Interviewer: The starting design is an antibody Fv against an HMA domain-containing protein from Thermotoga.

Target: MRRLNYFMLKGAKTEEDYKRVKEAIEKLDGVFKVDYEMAAEVVGVDYDDEKVSKEQIKSAVDSLGYTLII

Starting design: VH: QVQLQQSGPRLVRPSQTLSLTCAISGDSIDKQDYEWSWIRQSPSRGLEWLGRTFYFNRWLNDYAVSVKSRITVNPDTSRNQFTLQLNSVTPEDTALYYCARYPSPLNFDDEDKDHYWGQGTLVTVSS VL: QSALTQPASVSGSPGQSITISCTGTSSNIGAYDDVNWYQQHPDKAPKVLLYEVSKRQSGVSSRFSGSKSGNTASLTISGLQAEDQADYHCSSKASSRQRVFGGGTKLTVL

The two are predicted to dock like this:
């Protein structure tokens, strides 16, 4: 099923940090679109939940040294 | 049908506060899909973005660097409107002022990303 | 001085195609896919034609198209019509959560 979820992002401070997170999530199979709003400290992910789980999305982000709140 | 209706005084004296209101019909100001902006236009500076307000779990703002020390943009959810306050105006603040709805960066629905602008309010700053 | 550079004027004949450029830097057009194009007739508010570089606002003719390469965005108007005579503006997201505009281009249809 196609989902659009918004996740709080902790540990990212610069726009470069948010771009790294966006690119890492975009590489996952089943992700259609990723974007962010730094003022709200949020990342939005549009994805197929039959191909990728929110736990896998979190794992990709956390492996960069940040924390995605699912 | 989304409509942005502007109101406010058209003449402001130097050193006073310029205040404008933008009332929204056909949409809700606190939707996470959109942000609400003020833009002005003058012969000397052209179009100039002033700032935005938007709701994501709480109300947030961003302001143009050039006016950051003097500007406030306030939402009023009970009246479904937002305001511009620009303090300590000079004749250089004379301009057409527009309010606008922009899609949020987090709006992923291409079918729901229409922009809307008010018709503009000419504000003259002079004694 | 505008943050984005546009030609001051462009002209074309009915039926022709014309292109208006909007040049910025690596901190705005080069960094984001968030370029808007606006049409403004005399005494009217700007109307959004395109957003996110190439996406058309609802009701906007497919004669209007957009692209970018590096730090330069382009608006192309094909099949030029008399009513296309107007001012055209660009804007872009910029670093530090800013938005910047071009100086505008007057299009004359001859």
């Amino acid at each position: 099923m196609r989902r659009l979820n918004y996740f709080m992002l902790k540990g990212a401070k610069t726009e470069e940090d948010y771009k790294r997170v966006k690119e890492a999530i975009e590489k996952l199979d089943g992700v259609f679109k990723v974007d962010y709003e730094m003022a709200a400290e949020v990342v939005g992910v549009d994805y197929d939940d039959e191909k990728v789980s929110k736990e896998q999305i979190k794992s990709a982000v956390d492996s960069l040294g940040y924390t995605l709140i699912i | 049908q989304v409509q942005l209706q502007q109101s406010g005084p058209r003449l402001v004296r130097p050193s006073q506060t310029l205040s404008l209101t933008c009332a929204i019909s056909g949409d809700s100001i606190d939707k996470q899909d959109y942000e609400w902006s003020w833009i002005r236009q003058s012969p000397s500076r052209g179009l100039e973005w002033l700032g935005r307000t938007f709701y994501f779990n709480r109300w947030l703002n961003d302001y143009a660097v050039s006016v950051k020390s003097r500007i406030t943009v306030n939402p009023d959810t009970s009246r479904n409107q937002f305001t511009l306050q620009l303090n300590s105006v000079t004749p250089e603040d004379t301009a057409l002022y527009y309010c606008a709805r922009y899609p949020s960066p987090l709006n992923f629905d291409d079918e729901d990303k229409d922009h809307y602008w008010g018709q503009g309010t000419l504000v003259t700053v002079s004694s | 001085q505008s943050a984005l550079t546009q030609p001051a004027s462009v002209s074309g004949s009915p039926g022709q195609s014309i292109t208006i450029s909007c040049t910025g830097t690596s901190s705005n057009i080069g960094a984001y896919d968030d370029v808007n194009w606006y049409q403004q007739h005399p005494d009217k508010a700007p109307k959004v034609l395109l957003y996110e570089v190439s996406k058309r606002q609802s009701g906007v003719s497919s004669r209007f198209s957009g692209s970018k390469s590096g730090n330069t965005a382009s608006l192309t108007i094909s099949g030029l019509q008399a009513e296309d005579q107007a001012d055209y503006h660009c804007s872009s997201k910029a670093s530090s959560r800013q938005r910047v505009f071009g100086g505008g281009t007057k299009l004359t249809v001859l």

How does it sit?

Designer: Every structure and binding outcome here is a computer prediction, not a measurement. With each chain numbered sequentially, heavy-chain L106 and F108 in CDR-H3 lie against the target's strands. Heavy-chain F54, F56 and L60 gather around target A39 and A40, and heavy-chain R52 forms a salt bridge with target E37. Light-chain Y32 hydrogen-bonds to E15 on a target helix. Each change is made on the best design so far, the template.

Interviewer: Is predicted binding tighter or looser after heavy-chain D110→P?

Designer: Looser, so the template stays. Neither residue at this CDR-H3 position keeps a target contact. The light chain gains polar contacts with target E15 and K19, while heavy-chain L60 loses target A39. That doesn't clearly explain the decline; proline may restrict the loop unfavorably.

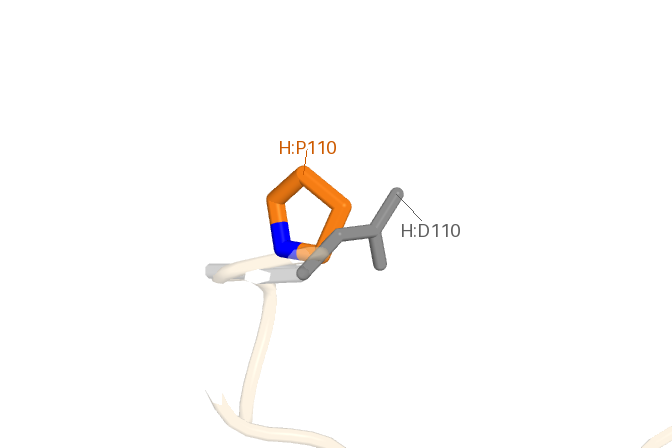
Heavy-chain D110→P, with the old side chain gray and the new one orange; target residues, blue in close-ups, are too distant to appear. Dashes in these pictures mark polar contacts in a single prediction; the text counts only contacts that most of the models share.

Interviewer: Is binding expected to be better after heavy-chain K113→G, or not?

Designer: It's predicted to be worse, so lysine stays. Glycine removes a positive charge near target K33, which ought to help, so the contacts don't explain this. Perhaps it makes CDR-H3 too flexible.

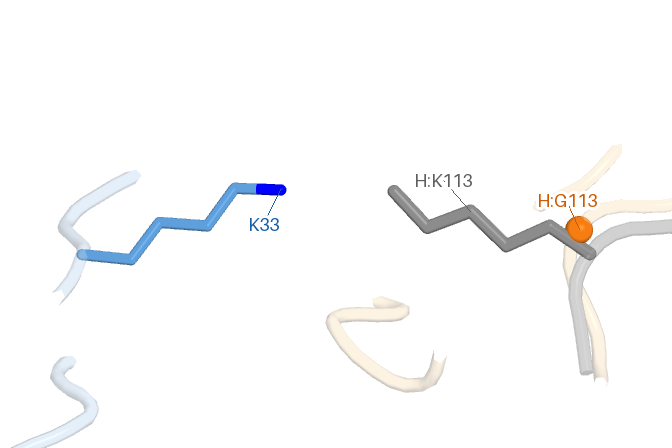
Heavy-chain K113→G, with target K33.

Interviewer: What does light-chain Y32→F do to the modelled strength of the complex?

Designer: Strengthens it, and this becomes the template. The CDR-L1 ring gives up its hydrogen bond to target E15 but now rests against both E15 and K19, and the backbone of light-chain A31 hydrogen-bonds to that lysine. Covering the carbon stems of these charged side chains seems worth more than the hydroxyl.

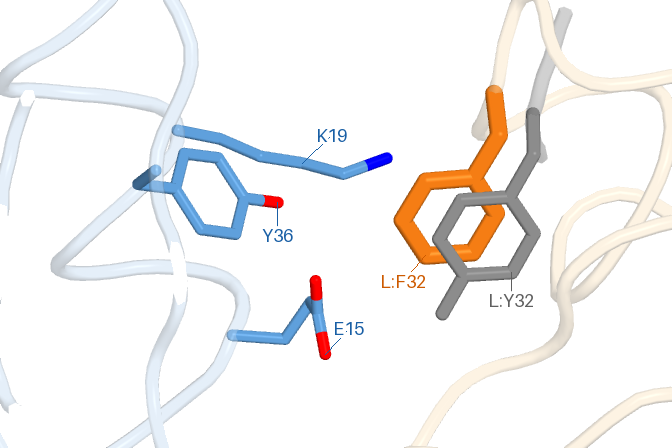
Light-chain Y32→F, with target E15, K19 and Y36.

Interviewer: True or false: with light-chain A31→E and F32→N, the design no longer binds as well as the template.

Designer: True, it's predicted to bind far less well, and both are dropped. The backbone bond to target K19 and the ring's contacts with target E15 and K19 vanish. The binder shifts, making new contacts but pulling heavy-chain F54 off the target. Losing the ring is a plausible cause, though the two changes can't be separated.

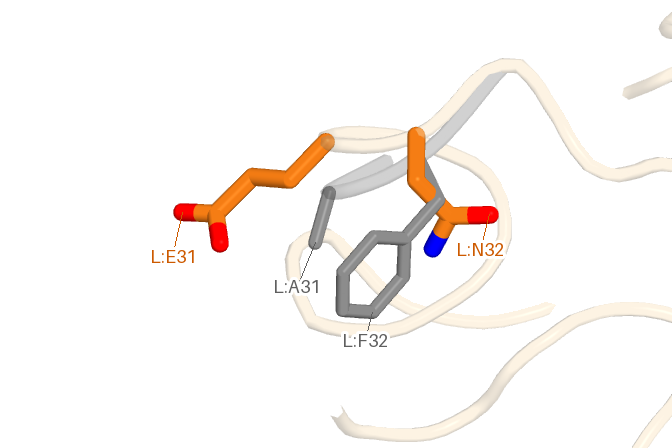
Light-chain A31→E and F32→N, with the old binder overlaid on the new pose and no target residue near enough to draw.

Interviewer: My colleague thinks heavy-chain E35→T binds more poorly than the template. Is that so?

Designer: No, it's predicted to bind more strongly, and it carries forward. This CDR-H1 glutamate sits near target E37, and neutral threonine probably relieves the repulsion without making a lasting contact itself. Heavy-chain P105 now meets target E37, and light-chain S96 hydrogen-bonds to target E15.

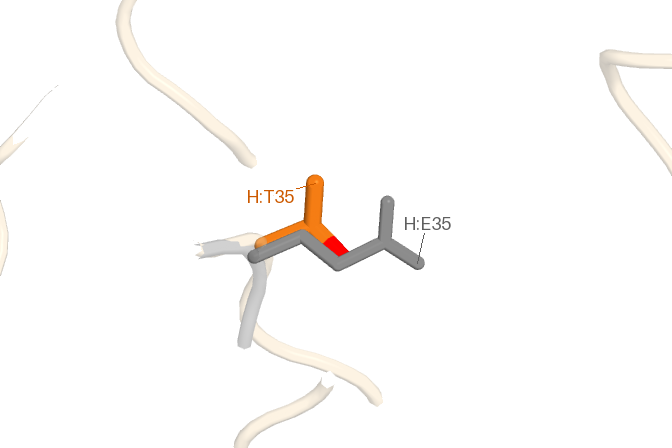
Heavy-chain E35→T, with no target residue near enough to draw.

Interviewer: Tighter or looser after heavy-chain P105→Y together with light-chain A31→G?

Designer: Tighter in the prediction, so both join the template. Tyrosine lies against target E37, as proline does. Glycine turns a glancing contact with target K19 back into a backbone hydrogen bond. Light-chain E52 gains a salt bridge to target K33, although light-chain S96 loses some contacts. A broader ring or a more adaptable backbone could help, but neither change can take the credit alone.

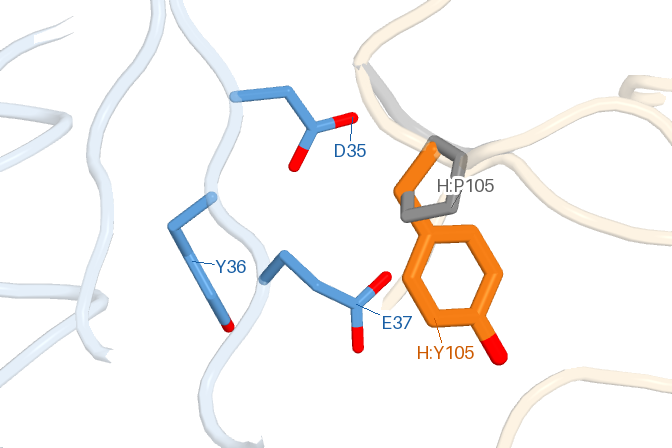
Heavy-chain P105→Y, with target D35, Y36 and E37.

Interviewer: Is binding better after light-chain S96→H, or not?

Designer: Not better; computed binding is about the same, and serine stays. This CDR-L3 position hydrogen-bonds to target E15 through its backbone, which histidine does too.

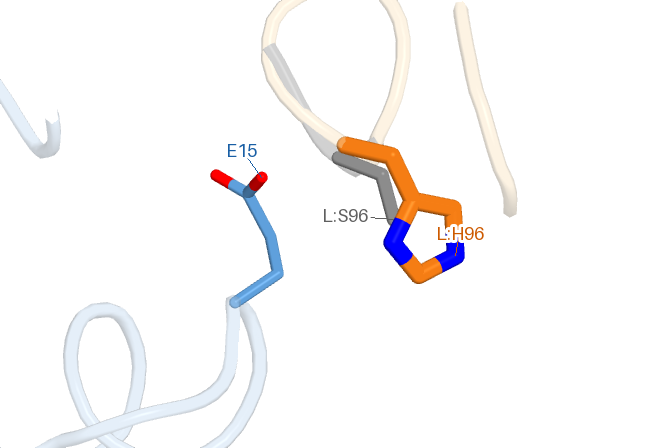
Light-chain S96→H, with target E15.

Interviewer: What does heavy-chain F108→E do to the strength of the complex?

Designer: Weakens it greatly in the prediction, so the template stands. Phenylalanine spreads over target L4, K33, V34, D35, G44 and D46, whereas glutamate only grazes L4. Heavy-chain L106 also loses target Y36 and V42. Having no side chain, target G44 probably leaves room for a flat, nonpolar ring, and the two nearby aspartates would make poor neighbors for another acid.

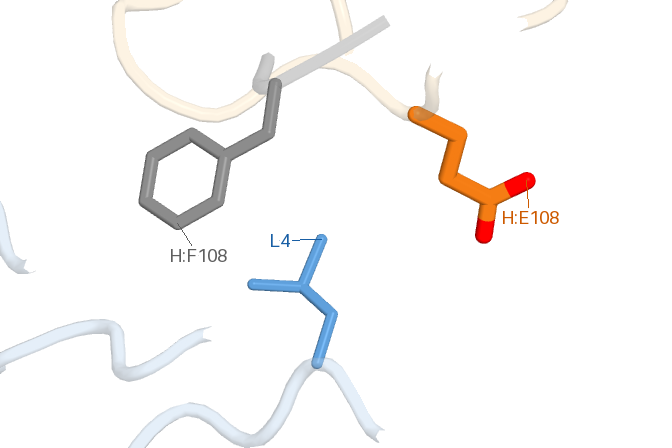
Heavy-chain F108→E, with target L4 and the old binder overlaid on the new pose.

Interviewer: True or false: with light-chain S96→I, the design no longer binds as well as the template.

Designer: True, predicted binding is far weaker, and serine stays. The design has no reliable placement on the target, so I can't say what becomes of the backbone bond to target E15. Since histidine fits, size alone is an unlikely cause. Isoleucine's branching close to the backbone may distort the loop.

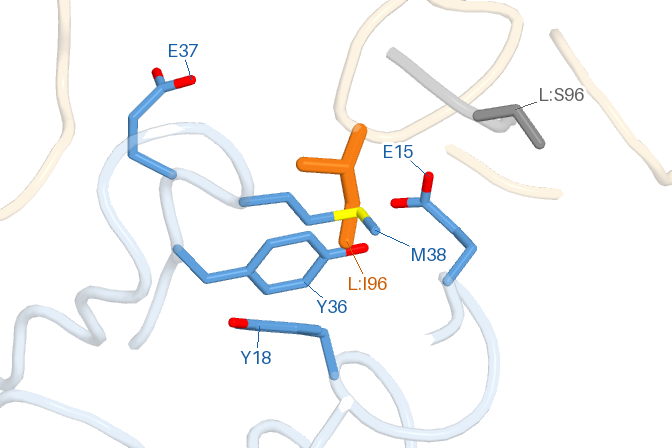
Light-chain S96→I, overlaid on the template's pose, with target E15, Y18, Y36, E37 and M38.

Interviewer: My colleague expects heavy-chain Y105→D to bind more poorly than the template. Do you agree?

Designer: Yes, it's predicted to bind far more poorly, so tyrosine stays. A ring resting on target E37 gives way to a negative charge beside it, and the two acids probably repel. Heavy-chain N107 gains a backbone bond to target K33, but light-chain E52 loses its salt bridge there, heavy-chain L106 leaves target V42, and light-chain S96 lets go of target E15.

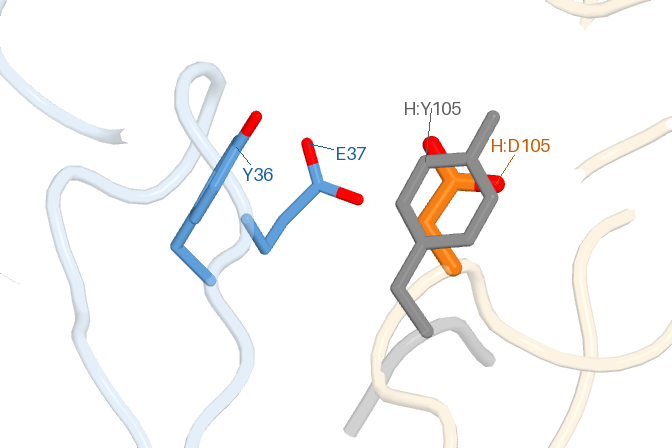
Heavy-chain Y105→D, with target Y36 and E37.

Interviewer: Tighter or looser after heavy-chain F108→Y with light-chain F32→Y?

Designer: Much looser, as computed, and neither is kept. Heavy-chain Y108 retains only target L4 and D46, while heavy-chain Y105 loses target E37 and heavy-chain L106 loses target V42. Light-chain Y32 keeps its packing and regains the hydrogen bond to target E15. That suggests the strand surface accommodates a hydroxyl poorly, but the changes come together, and tyrosine has already fared worse than phenylalanine at the light-chain position.

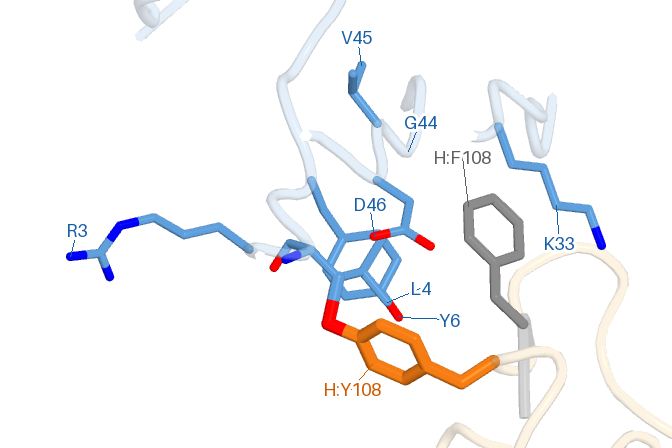
Heavy-chain F108→Y, with target residues including L4, K33, G44 and D46.

Interviewer: Is binding better after light-chain F32→Q and S95→K, or not?

Designer: It's predicted to be worse, so both are dropped. Glutamine only brushes target E15 and K19, which the ring covers, and lysine hardly reaches target E15, where serine sits snugly. Light-chain K93 gains a salt bridge to that glutamate, but light-chain S96 loses its backbone bond. The lost packing probably outweighs the new charge pair, though either change could be responsible.

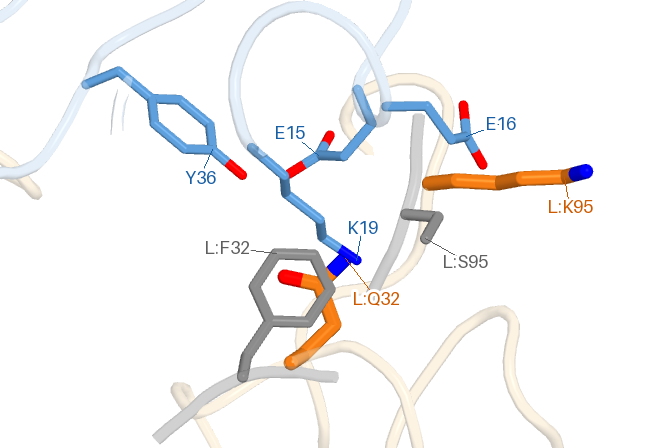
Light-chain F32→Q and S95→K, with target E15, E16, K19 and Y36.

Interviewer: What does light-chain S95→I do to the modelled strength of the complex?

Designer: Nothing notable, and the template keeps serine. Both residues rest against target E15, so the extra nonpolar bulk seems to be tolerated without adding anything useful.

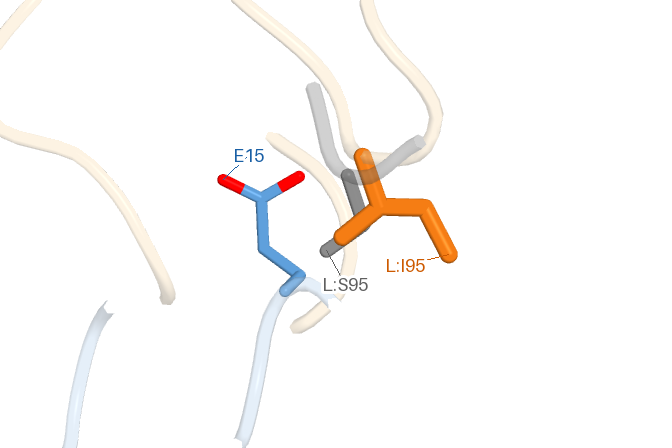
Light-chain S95→I, with target E15.

Interviewer: True or false: with heavy-chain F54→N, the design binds less well than the template.

Designer: True, expected binding falls sharply, so phenylalanine stays. Its ring in CDR-H2 lies against target E37 and A39, and a small, polar asparagine probably can't replace that surface. The variant's position on the target is too uncertain to describe new contacts.

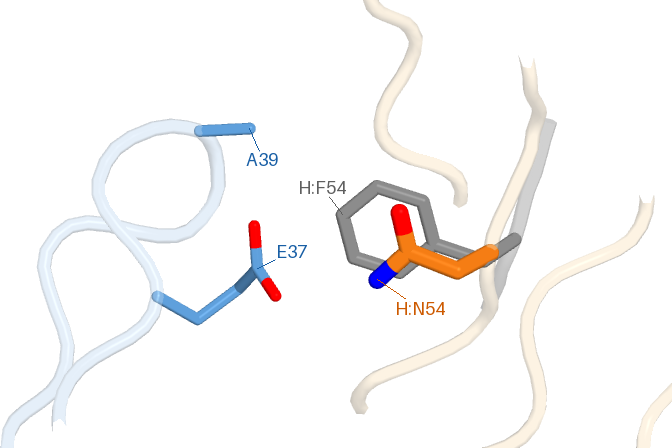
Heavy-chain F54→N, overlaid on the template's pose, with target E37 and A39.

Interviewer: My colleague thinks heavy-chain F108→Q binds more poorly than the template. What's your opinion?

Designer: The prediction agrees, by a wide margin, and the change is dropped. Glutamine abandons the ring's patch around target G44 for target Y6, and the binder shifts. Heavy-chain Y105 moves from target E37 to K33 and D35, while heavy-chain F54 loses target E37 and heavy-chain L60 loses target A39. Glutamine is neutral, so glutamate's charge is unlikely to be the whole problem here. The site seems to need the nonpolar ring.

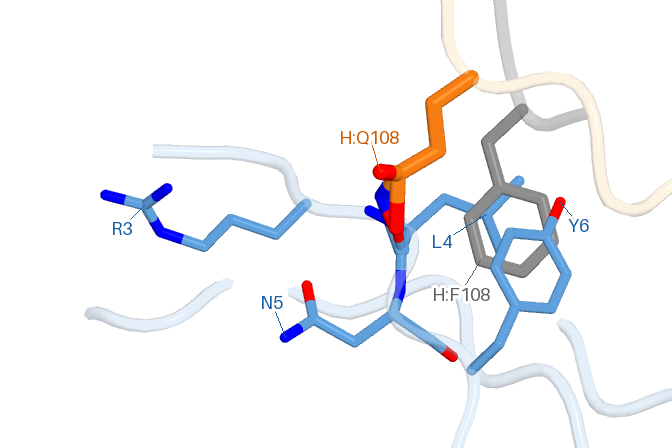
Heavy-chain F108→Q, with target R3, L4, N5 and Y6 and the old binder overlaid on the new pose.

Interviewer: Which design comes out best overall?

Designer: The one carrying heavy-chain E35→T and P105→Y with light-chain A31→G and Y32→F. It's predicted to bind far better than the start, and its interface is modelled with confidence.

Final design: VH: QVQLQQSGPRLVRPSQTLSLTCAISGDSIDKQDYTWSWIRQSPSRGLEWLGRTFYFNRWLNDYAVSVKSRITVNPDTSRNQFTLQLNSVTPEDTALYYCARYPSYLNFDDEDKDHYWGQGTLVTVSS VL: QSALTQPASVSGSPGQSITISCTGTSSNIGGFDDVNWYQQHPDKAPKVLLYEVSKRQSGVSSRFSGSKSGNTASLTISGLQAEDQADYHCSSKASSRQRVFGGGTKLTVL

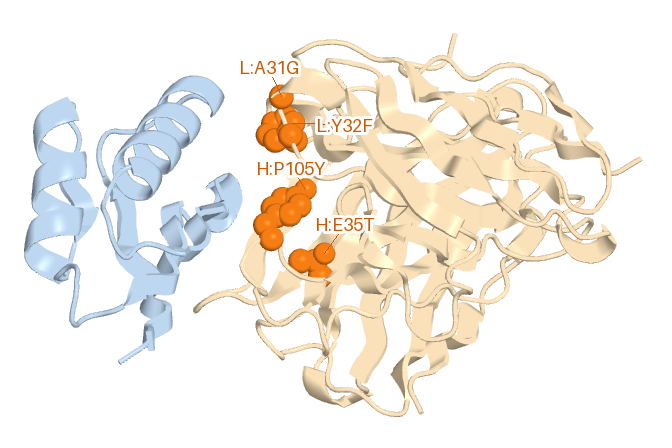
The whole final complex, with the target pale blue, the binder pale orange and the side chains that differ from the start as orange spheres.

Interviewer: So what does this target want from a binder?

Designer: The predictions favor phenylalanine at three sites: heavy-chain 108 on the strands around target G44, heavy-chain 54 against target E37 and A39, and light-chain 32 across target E15 and K19. Every design that makes one of these more polar fares worse. Heavy-chain F56, L60 and L106 add nonpolar contact, though no change tests them.

Around target E37, the favored arrangement keeps the salt bridge from heavy-chain R52 and has neutral residues at heavy-chain 35 and 105, where acids are best avoided. Light-chain G31 and S96 hold the target helix through backbone hydrogen bonds. Isoleucine is tolerated at light-chain 95 but strongly disfavored at 96. Finally, the predictions argue against proline at heavy-chain 110 and glycine at 113, perhaps because residues with little direct contact still shape the loop that carries heavy-chain L106 and F108.